# A helical minibinder against a UBC-like protein from Glarea lozoyensis

The starting design was a 65-residue minibinder that rested its first and third helices against the N-terminal region of a UBC-like protein from Glarea lozoyensis.

Target sequence: MPAVIPRPFKLLEELEEGEKGSGDTYTSLGLADGDDMQMVNWNGTILGPPHSVHENRIYSLRIIAPLPNPNKKTAQYPKGTPGYPVERPEVYFVNQINLPCVNPETGFVNQEQLAGVENWSQNLSMSRILIALRNSMGLPANKKRPQPAEGSTYKQ

Starting binder sequence: SAREAAARFADIPVGMIERGDSPETQRRVGLEEFKIYLSLVRDFPEYVRRVIIAYKALMDYADSQ

Here is the predicted structure of the unmutated complex.
């Protein structure tokens, strides 16, 4: 019964929340290109949590809010992909990180392995993914994992 | 501020959608508010773009019903 809020309104809300800095002071979110009226490409940052090997490291991320694509047919979407926020966003670390949900060669985040966002819902958000990633860095299983050199980046 | 004005405008269509206002109301109120908020942000291209995005999204939504 609840109305589905169209993609542009969801993204404008997320943009405003990122700019006014409401809520979380340890993550940030913004458009990669301020002229992109389709709001596809986003930049995120995470400050590594205290009491972990990530402490005080700043992680940059690329986030893609996909457009609807009627020509991209998958088993889940045989009539074409619907785009964000029906689809989850694509999330990549720019800085290298050793975290179980992150592909160590590409930086791609497997959100199905990330508590809090493993079951995507269009009521979630890109900022919730950033918060979930920071929480994951602080988990007992993760907070002492050896890390790549601070500031190192994935290629391309 | 222009950022706050653009954000306030974006909330108006969302409110109408969530309340289930008719397409006629969405179009009429949407246009009235669009003119006001566009005037408030007209000197700031980034906020003009956001006001336009929200207005077009509302018109597309109203047309889809």
């Amino acid at each position: 019964m609840p109305a589905v809020i169209p993609r542009p309104f969801k993204l404008l809300e997320e943009l405003e929340e990122g700019e006014k800095g409401s809520g979380d002071t340890y993550t940030s979110l913004g458009l990669a290109d301020g002229d992109d009226m389709q709001m596809v490409n986003w930049n995120g940052t995470i400050l590594g949590p205290p009491h972990s090997v990530h402490e005080n490291r700043i992680y940059s991320l690329r986030i893609i809010a996909p457009l609807p694509n009627p020509n991209k047919k998958t088993a889940q979407y045989p009539k074409g992909t619907p785009g964000y926020p029906v689809e989850r966003p694509e999330v990549y670390f720019v800085n290298q990180i050793n975290l179980p949900c992150v592909n160590p060669e590409t930086g791609f985040v497997n959100q199905e392995q990330l508590a809090g966002v493993e079951n995507w819902s269009q009521n979630l958000s890109m900022s919730r993914i950033l918060i979930a990633l920071r929480n994951s860095m602080g988990l007992p299983a993760n907070k002492k994992r050896p890390q790549p050199a601070e500031g190192s980046t994935y290629k391309q | 501020s222009a950022r706050e004005a653009a954000a306030r405008f974006a909330d108006i269509p969302v409110g109408m959608i969530e309340r289930g206002d008719s397409p006629e109301t969405q179009r009429r109120v949407g246009l009235e508010e669009f003119k006001i908020y566009l005037s408030l942000v007209r000197d700031f291209p980034e906020y003009v773009r956001r006001v336009i995005i929200a207005y077009k999204a509302l018109m597309d939504y109203a047309d889809s019903q």

Binder P13, V14, I17, I53 and A57 covered a hydrophobic patch formed by target P6, P8, F9, L12, M37 and M39. Around it, binder R3, R49 and R50 made salt bridges with target E16, D35 and E19, respectively. All structures and effects on binding described here came from computational prediction, not from experiment.

## 1. R50K

Binder R50 lay against target L12 and L15 while pairing with E19. Substituting lysine greatly reduced predicted binding, and the mutant could not be placed reliably on the target. Since the charge was preserved, arginine's longer reach and broad guanidinium group probably mattered.

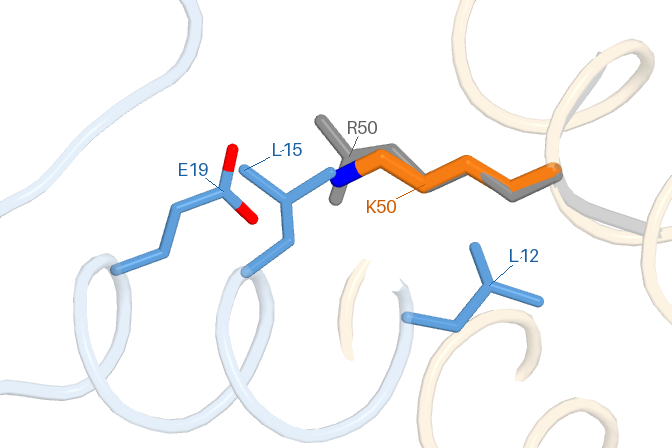
R50K, overlaid on the earlier pose, by target L12, L15 and E19; close-ups show the old side chain in gray, the new in orange and target residues in blue. In every panel, a dashed line is a polar contact in that particular model; the text counts only contacts that most of the models share.

## 2. R3M+A10E

Binder R3 bridged to target E16 and rested on E19 and K20, while A10 only grazed F9 and L12. The modelled interaction became much weaker, with no dependable binding arrangement. Removing a positive charge and adding a negative one may both have been costly beside an acidic helix, but their effects were not separated.

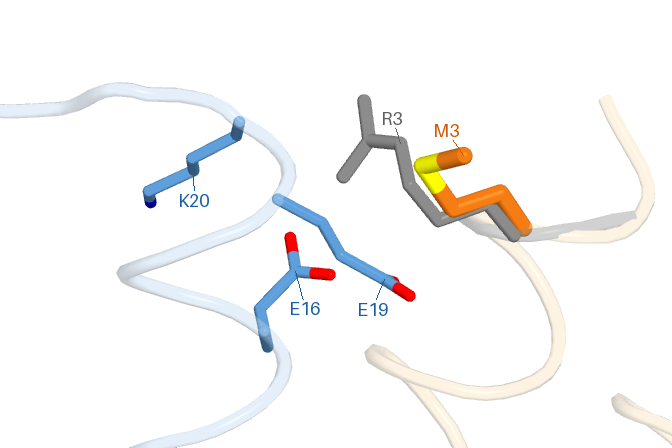
R3M, overlaid on the earlier pose, with target E16, E19 and K20.

## 3. A57V

The methyl group of binder A57 sat against target P8 and F9. With valine there, predicted binding fell sharply and the pose became uncertain. The space may have been too tight for a branched side chain, which also suits a helix less well.

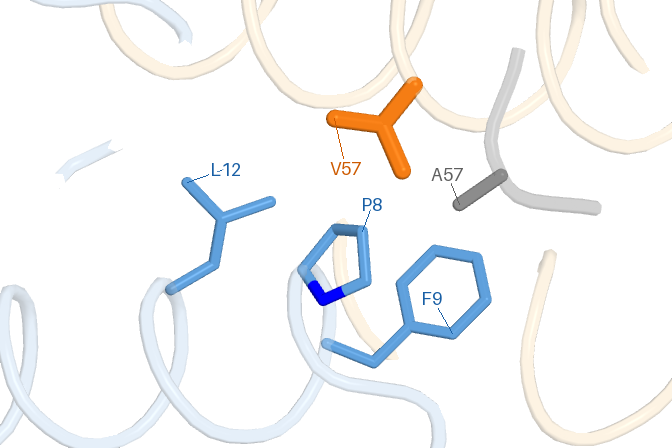
A57V beside target P8, F9 and L12.

## 4. A57W

This mutant put tryptophan at the same binder position, facing target P8 and F9. Predicted binding was again greatly reduced, and no convincing complex emerged. Both substitutions were consistent with a close approach that left room only for a small residue.

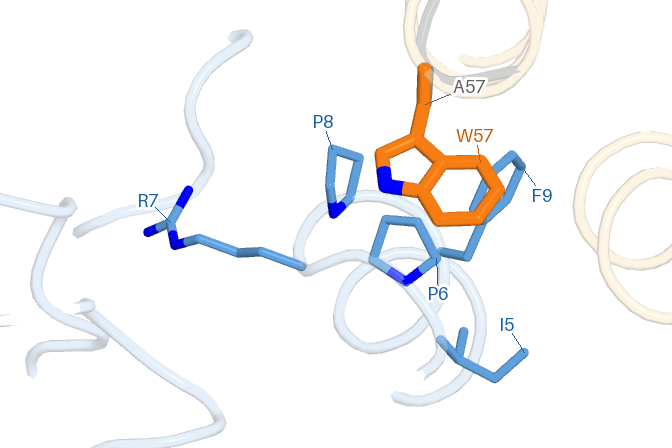
A57W, overlaid on the earlier pose, with target I5, P6, R7, P8 and F9.

## 5. R3D

Aspartate replaced binder R3, the salt-bridge partner of target E16. The modelled interaction weakened drastically, leaving the binder's placement unresolved. A short acid could not keep that bridge and would probably be repelled by target E16 and E19.

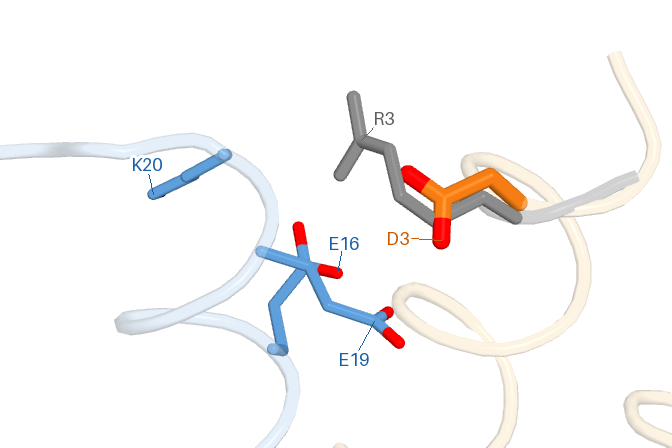
R3D, overlaid on the earlier pose, with target E16, E19 and K20.

## 6. A10M

Binder A10 had made only marginal contact with target F9 and L12. Methionine improved predicted binding, and this mutant became the best design so far. The new side chain packed against target L12, probably filling space that alanine had left open.

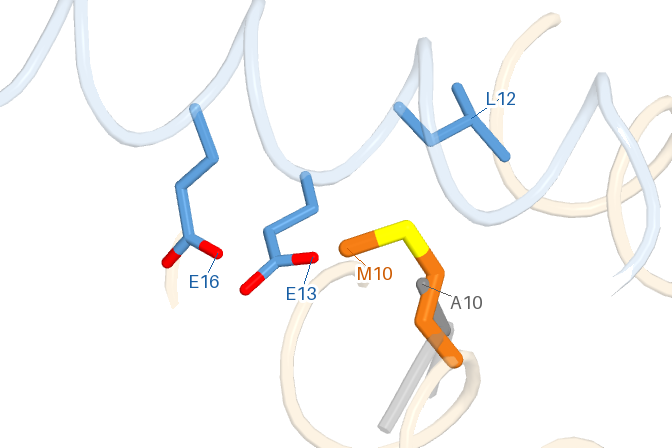
A10M with target L12, E13 and E16.

## 7. A6L

Binder A6, in the first helix, had no persistent contact with the target. Changing it to leucine reduced predicted binding relative to the A10M design and left the pose in doubt. The contacts offered no explanation.

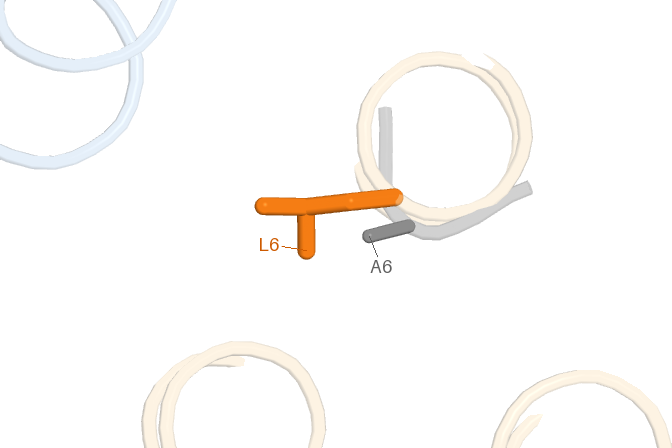
A6L, with no target residue near enough to be drawn.

## 8. P13L

Binder P13 lay within the first helix, against target F9. Leucine made the modelled interaction stronger, and P13L was carried forward alongside A10M. The leucine kept the contact with target F9, which binder M10 now also reached. Replacing proline may have regularized the helix while presenting more hydrophobic surface to the aromatic ring.

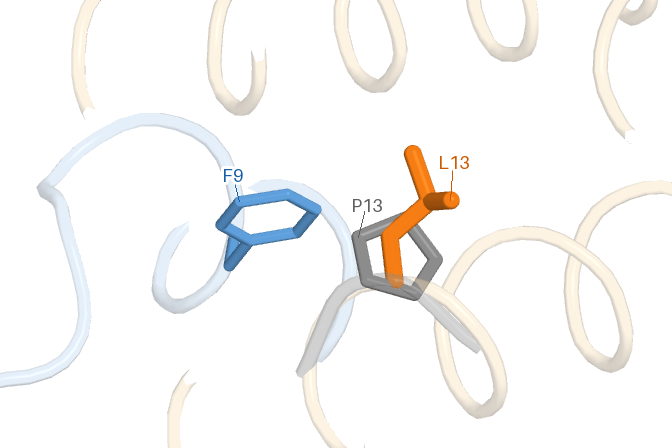
P13L against target F9.

## 9. Y61T

Binder Y61, near the end of the third helix, rested on target P6. Predicted binding dropped steeply with threonine. The shorter residue scarcely reached the proline, suggesting that the broad aromatic face had provided valuable packing.

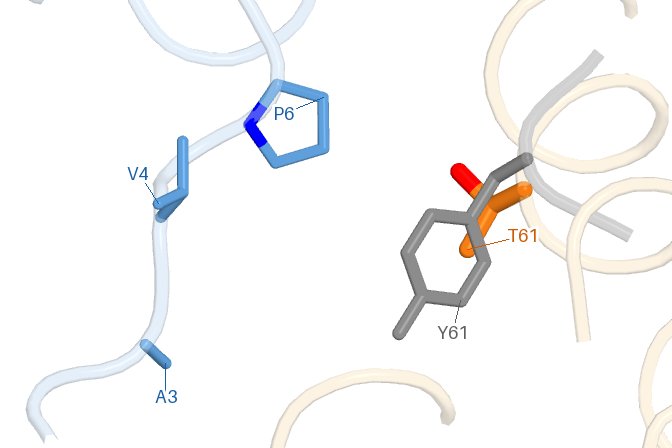
Y61T near target A3, V4 and P6.

## 10. Y47N

In the best design so far, binder Y47 only brushed target E19. Asparagine made the modelled interaction far weaker. It had no lasting target contact, and the salt bridge from binder R3 to target E16 disappeared. The tyrosine may have helped organize this charged edge of the interface.

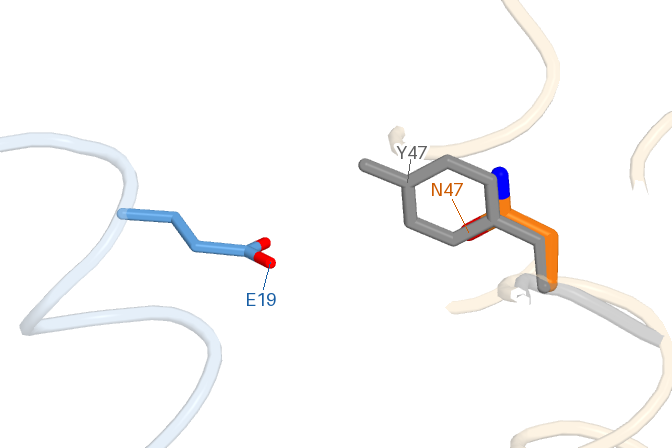
Y47N near target E19.

## 11. M10R+V14I

Binder M10 contacted target F9, L12 and E13, and binder V14 contacted F9. Together the mutations improved predicted binding, and both were kept in the new best design so far.

Binder R10 left target F9 but still packed on L12 and E13, adding a hydrogen bond to the L12 backbone and a salt bridge with E16. Binder I14 spread across target I5, F9 and E13. Elsewhere, binder R3 gained packing on target E16 and E19, and binder D11 came close to the like-charged target E13. Better charge pairing and wider hydrophobic coverage were both plausible causes, but neither mutation was tested alone.

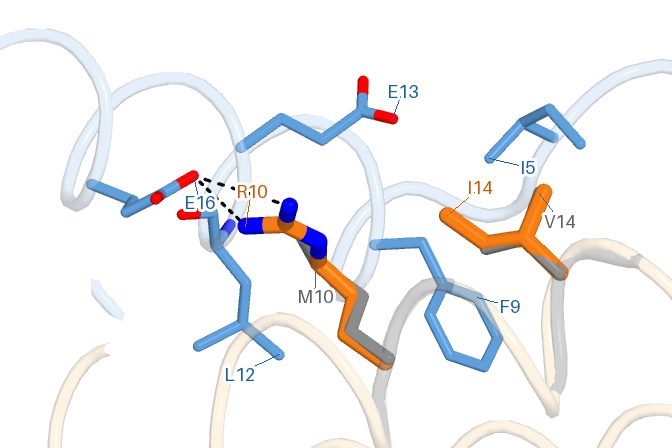
M10R+V14I with target I5, F9, L12, E13 and E16.

## 12. R10M+D43N

Binder R10 made polar contacts with target L12 and E16, whereas D43, in a binder loop, had no stable target contact. Predicted binding was greatly reduced. Methionine packed on target F9, L12 and E13 without those polar links, and binder N43 found no partner. Binder R3 lost its packing on target E16, and binder Y47 lost a hydrogen bond it had been making to E19. Removal of the arginine was the likelier cause, though D43N could have contributed.

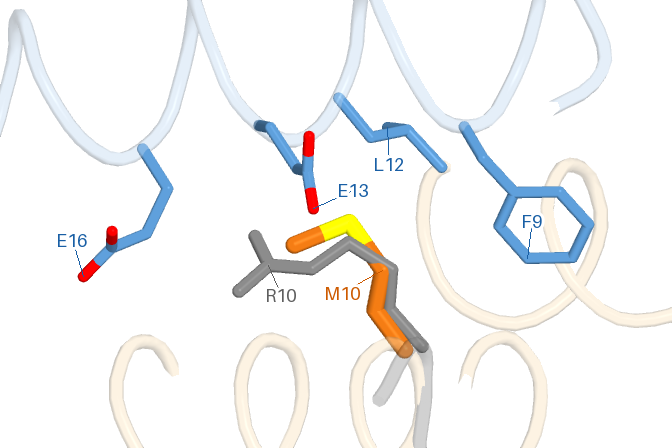
R10M with target F9, L12, E13 and E16.

## 13. Y47F

This mutation removed the hydroxyl through which binder Y47 hydrogen-bonded to target E19. The modelled interaction got weaker. Phenylalanine held no regular target contact, and binder R3 switched its salt bridge from target E16 to E19. Both replacements at position 47 thus disrupted the same bridge, suggesting that tyrosine helped keep the nearby charges arranged.

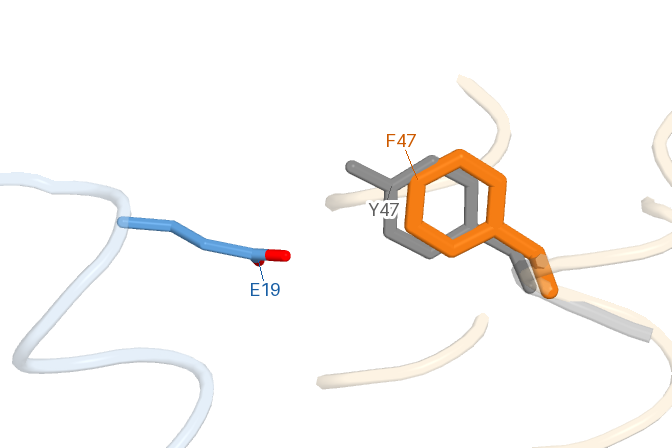
Y47F near target E19.

## 14. D11S

Binder D11 sat close to target E13, acid beside acid. Serine lowered predicted binding by a large margin. It made no consistent target contact; binder R10 gained packing on target F9 but lost its hydrogen bond to the L12 backbone, and binder R3 stopped packing on target E16 and E19. The aspartate may have helped position the neighbouring arginine or stabilize the helix, outweighing any repulsion.

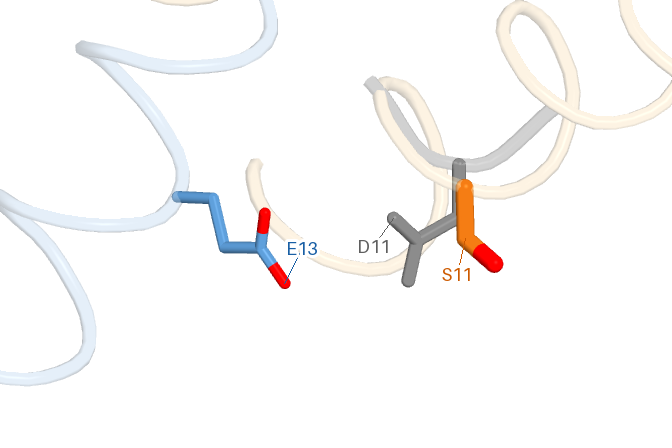
D11S near target E13.

## 15. I52K

Binder I52 packed against target M37. With lysine, predicted binding was essentially unchanged, and the best design so far was retained. The lysine made only glancing contact with M37, and the hydrogen bond from binder Y47 to target E19 was lost. Position 52 appeared peripheral, and that hydrogen bond alone was probably not the whole of the tyrosine's contribution.

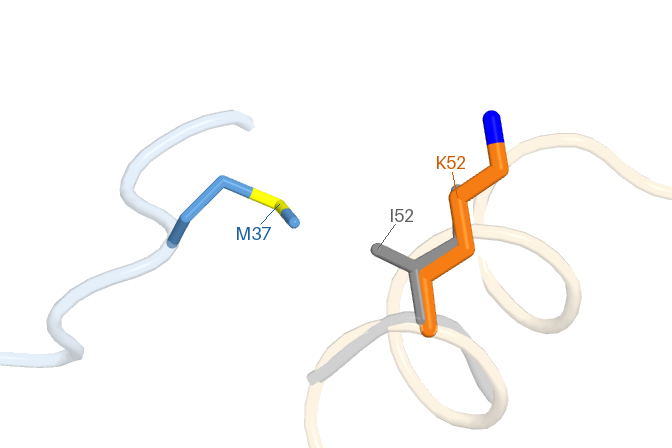
I52K beside target M37.

## 16. A7L+R10M

Binder A7 rested on target E16, which also paired with binder R10. The double mutant's modelled interaction was much weaker. Leucine still touched target E16, and methionine packed on F9, L12 and E13 without arginine's polar bonds. Binder R3 lost packing on target E16 and E19, and binder D11 was no longer near E13. The result again pointed to R10, although A7L could have shared responsibility.

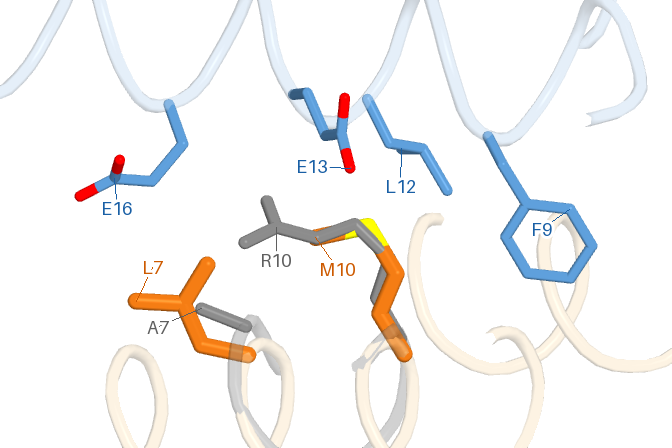
A7L+R10M with target F9, L12, E13 and E16.

## The final design and what the predictions favor

The best design overall was mutant 11, which differed from the start by A10R+P13L+V14I. Its predicted binding was greatly improved, and its interface was modelled with confidence.

Final binder sequence: SAREAAARFRDILIGMIERGDSPETQRRVGLEEFKIYLSLVRDFPEYVRRVIIAYKALMDYADSQ

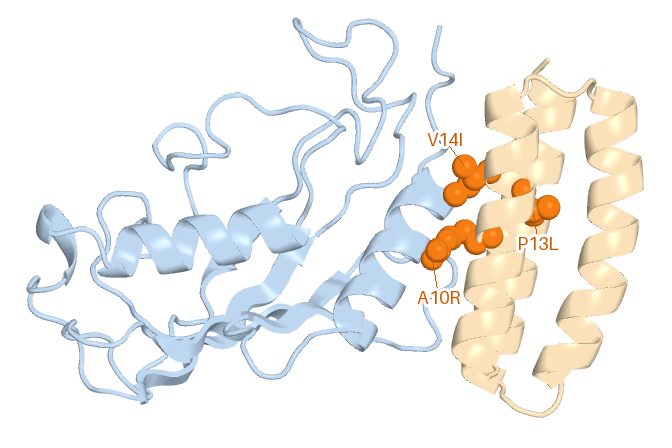
The whole final complex, with the target in pale blue, the binder in pale orange and side chains that differ from the start as orange spheres.

The predictions favored a closely fitted hydrophobic center bordered by arginines. Binder L13, I14 and I17 surrounded target F9, with leucine preferred to proline at position 13. Position 57 called for alanine against target P8 and F9, and position 61 for a large side chain such as tyrosine over P6. Binder I53 covered target L12, M37 and M39, though it was never varied; neighbouring position 52 tolerated lysine.

Along the acidic edge, the predictions favored arginine at binder position 3, paired with target E16, and at position 50, paired with E19. Arginine also appeared best at position 10, although that evidence came only from double mutants. Binder R49 engaged target G34 and D35 but was not tested. Y47 and D11 seemed to support the charged network.

The changes to avoid, according to the predictions, were added bulk at binder positions 6 and 57, a small residue at 61, an acid at 3, lysine at 50, and replacement of Y47 or D11 merely because their direct contacts looked minor or unfavorable.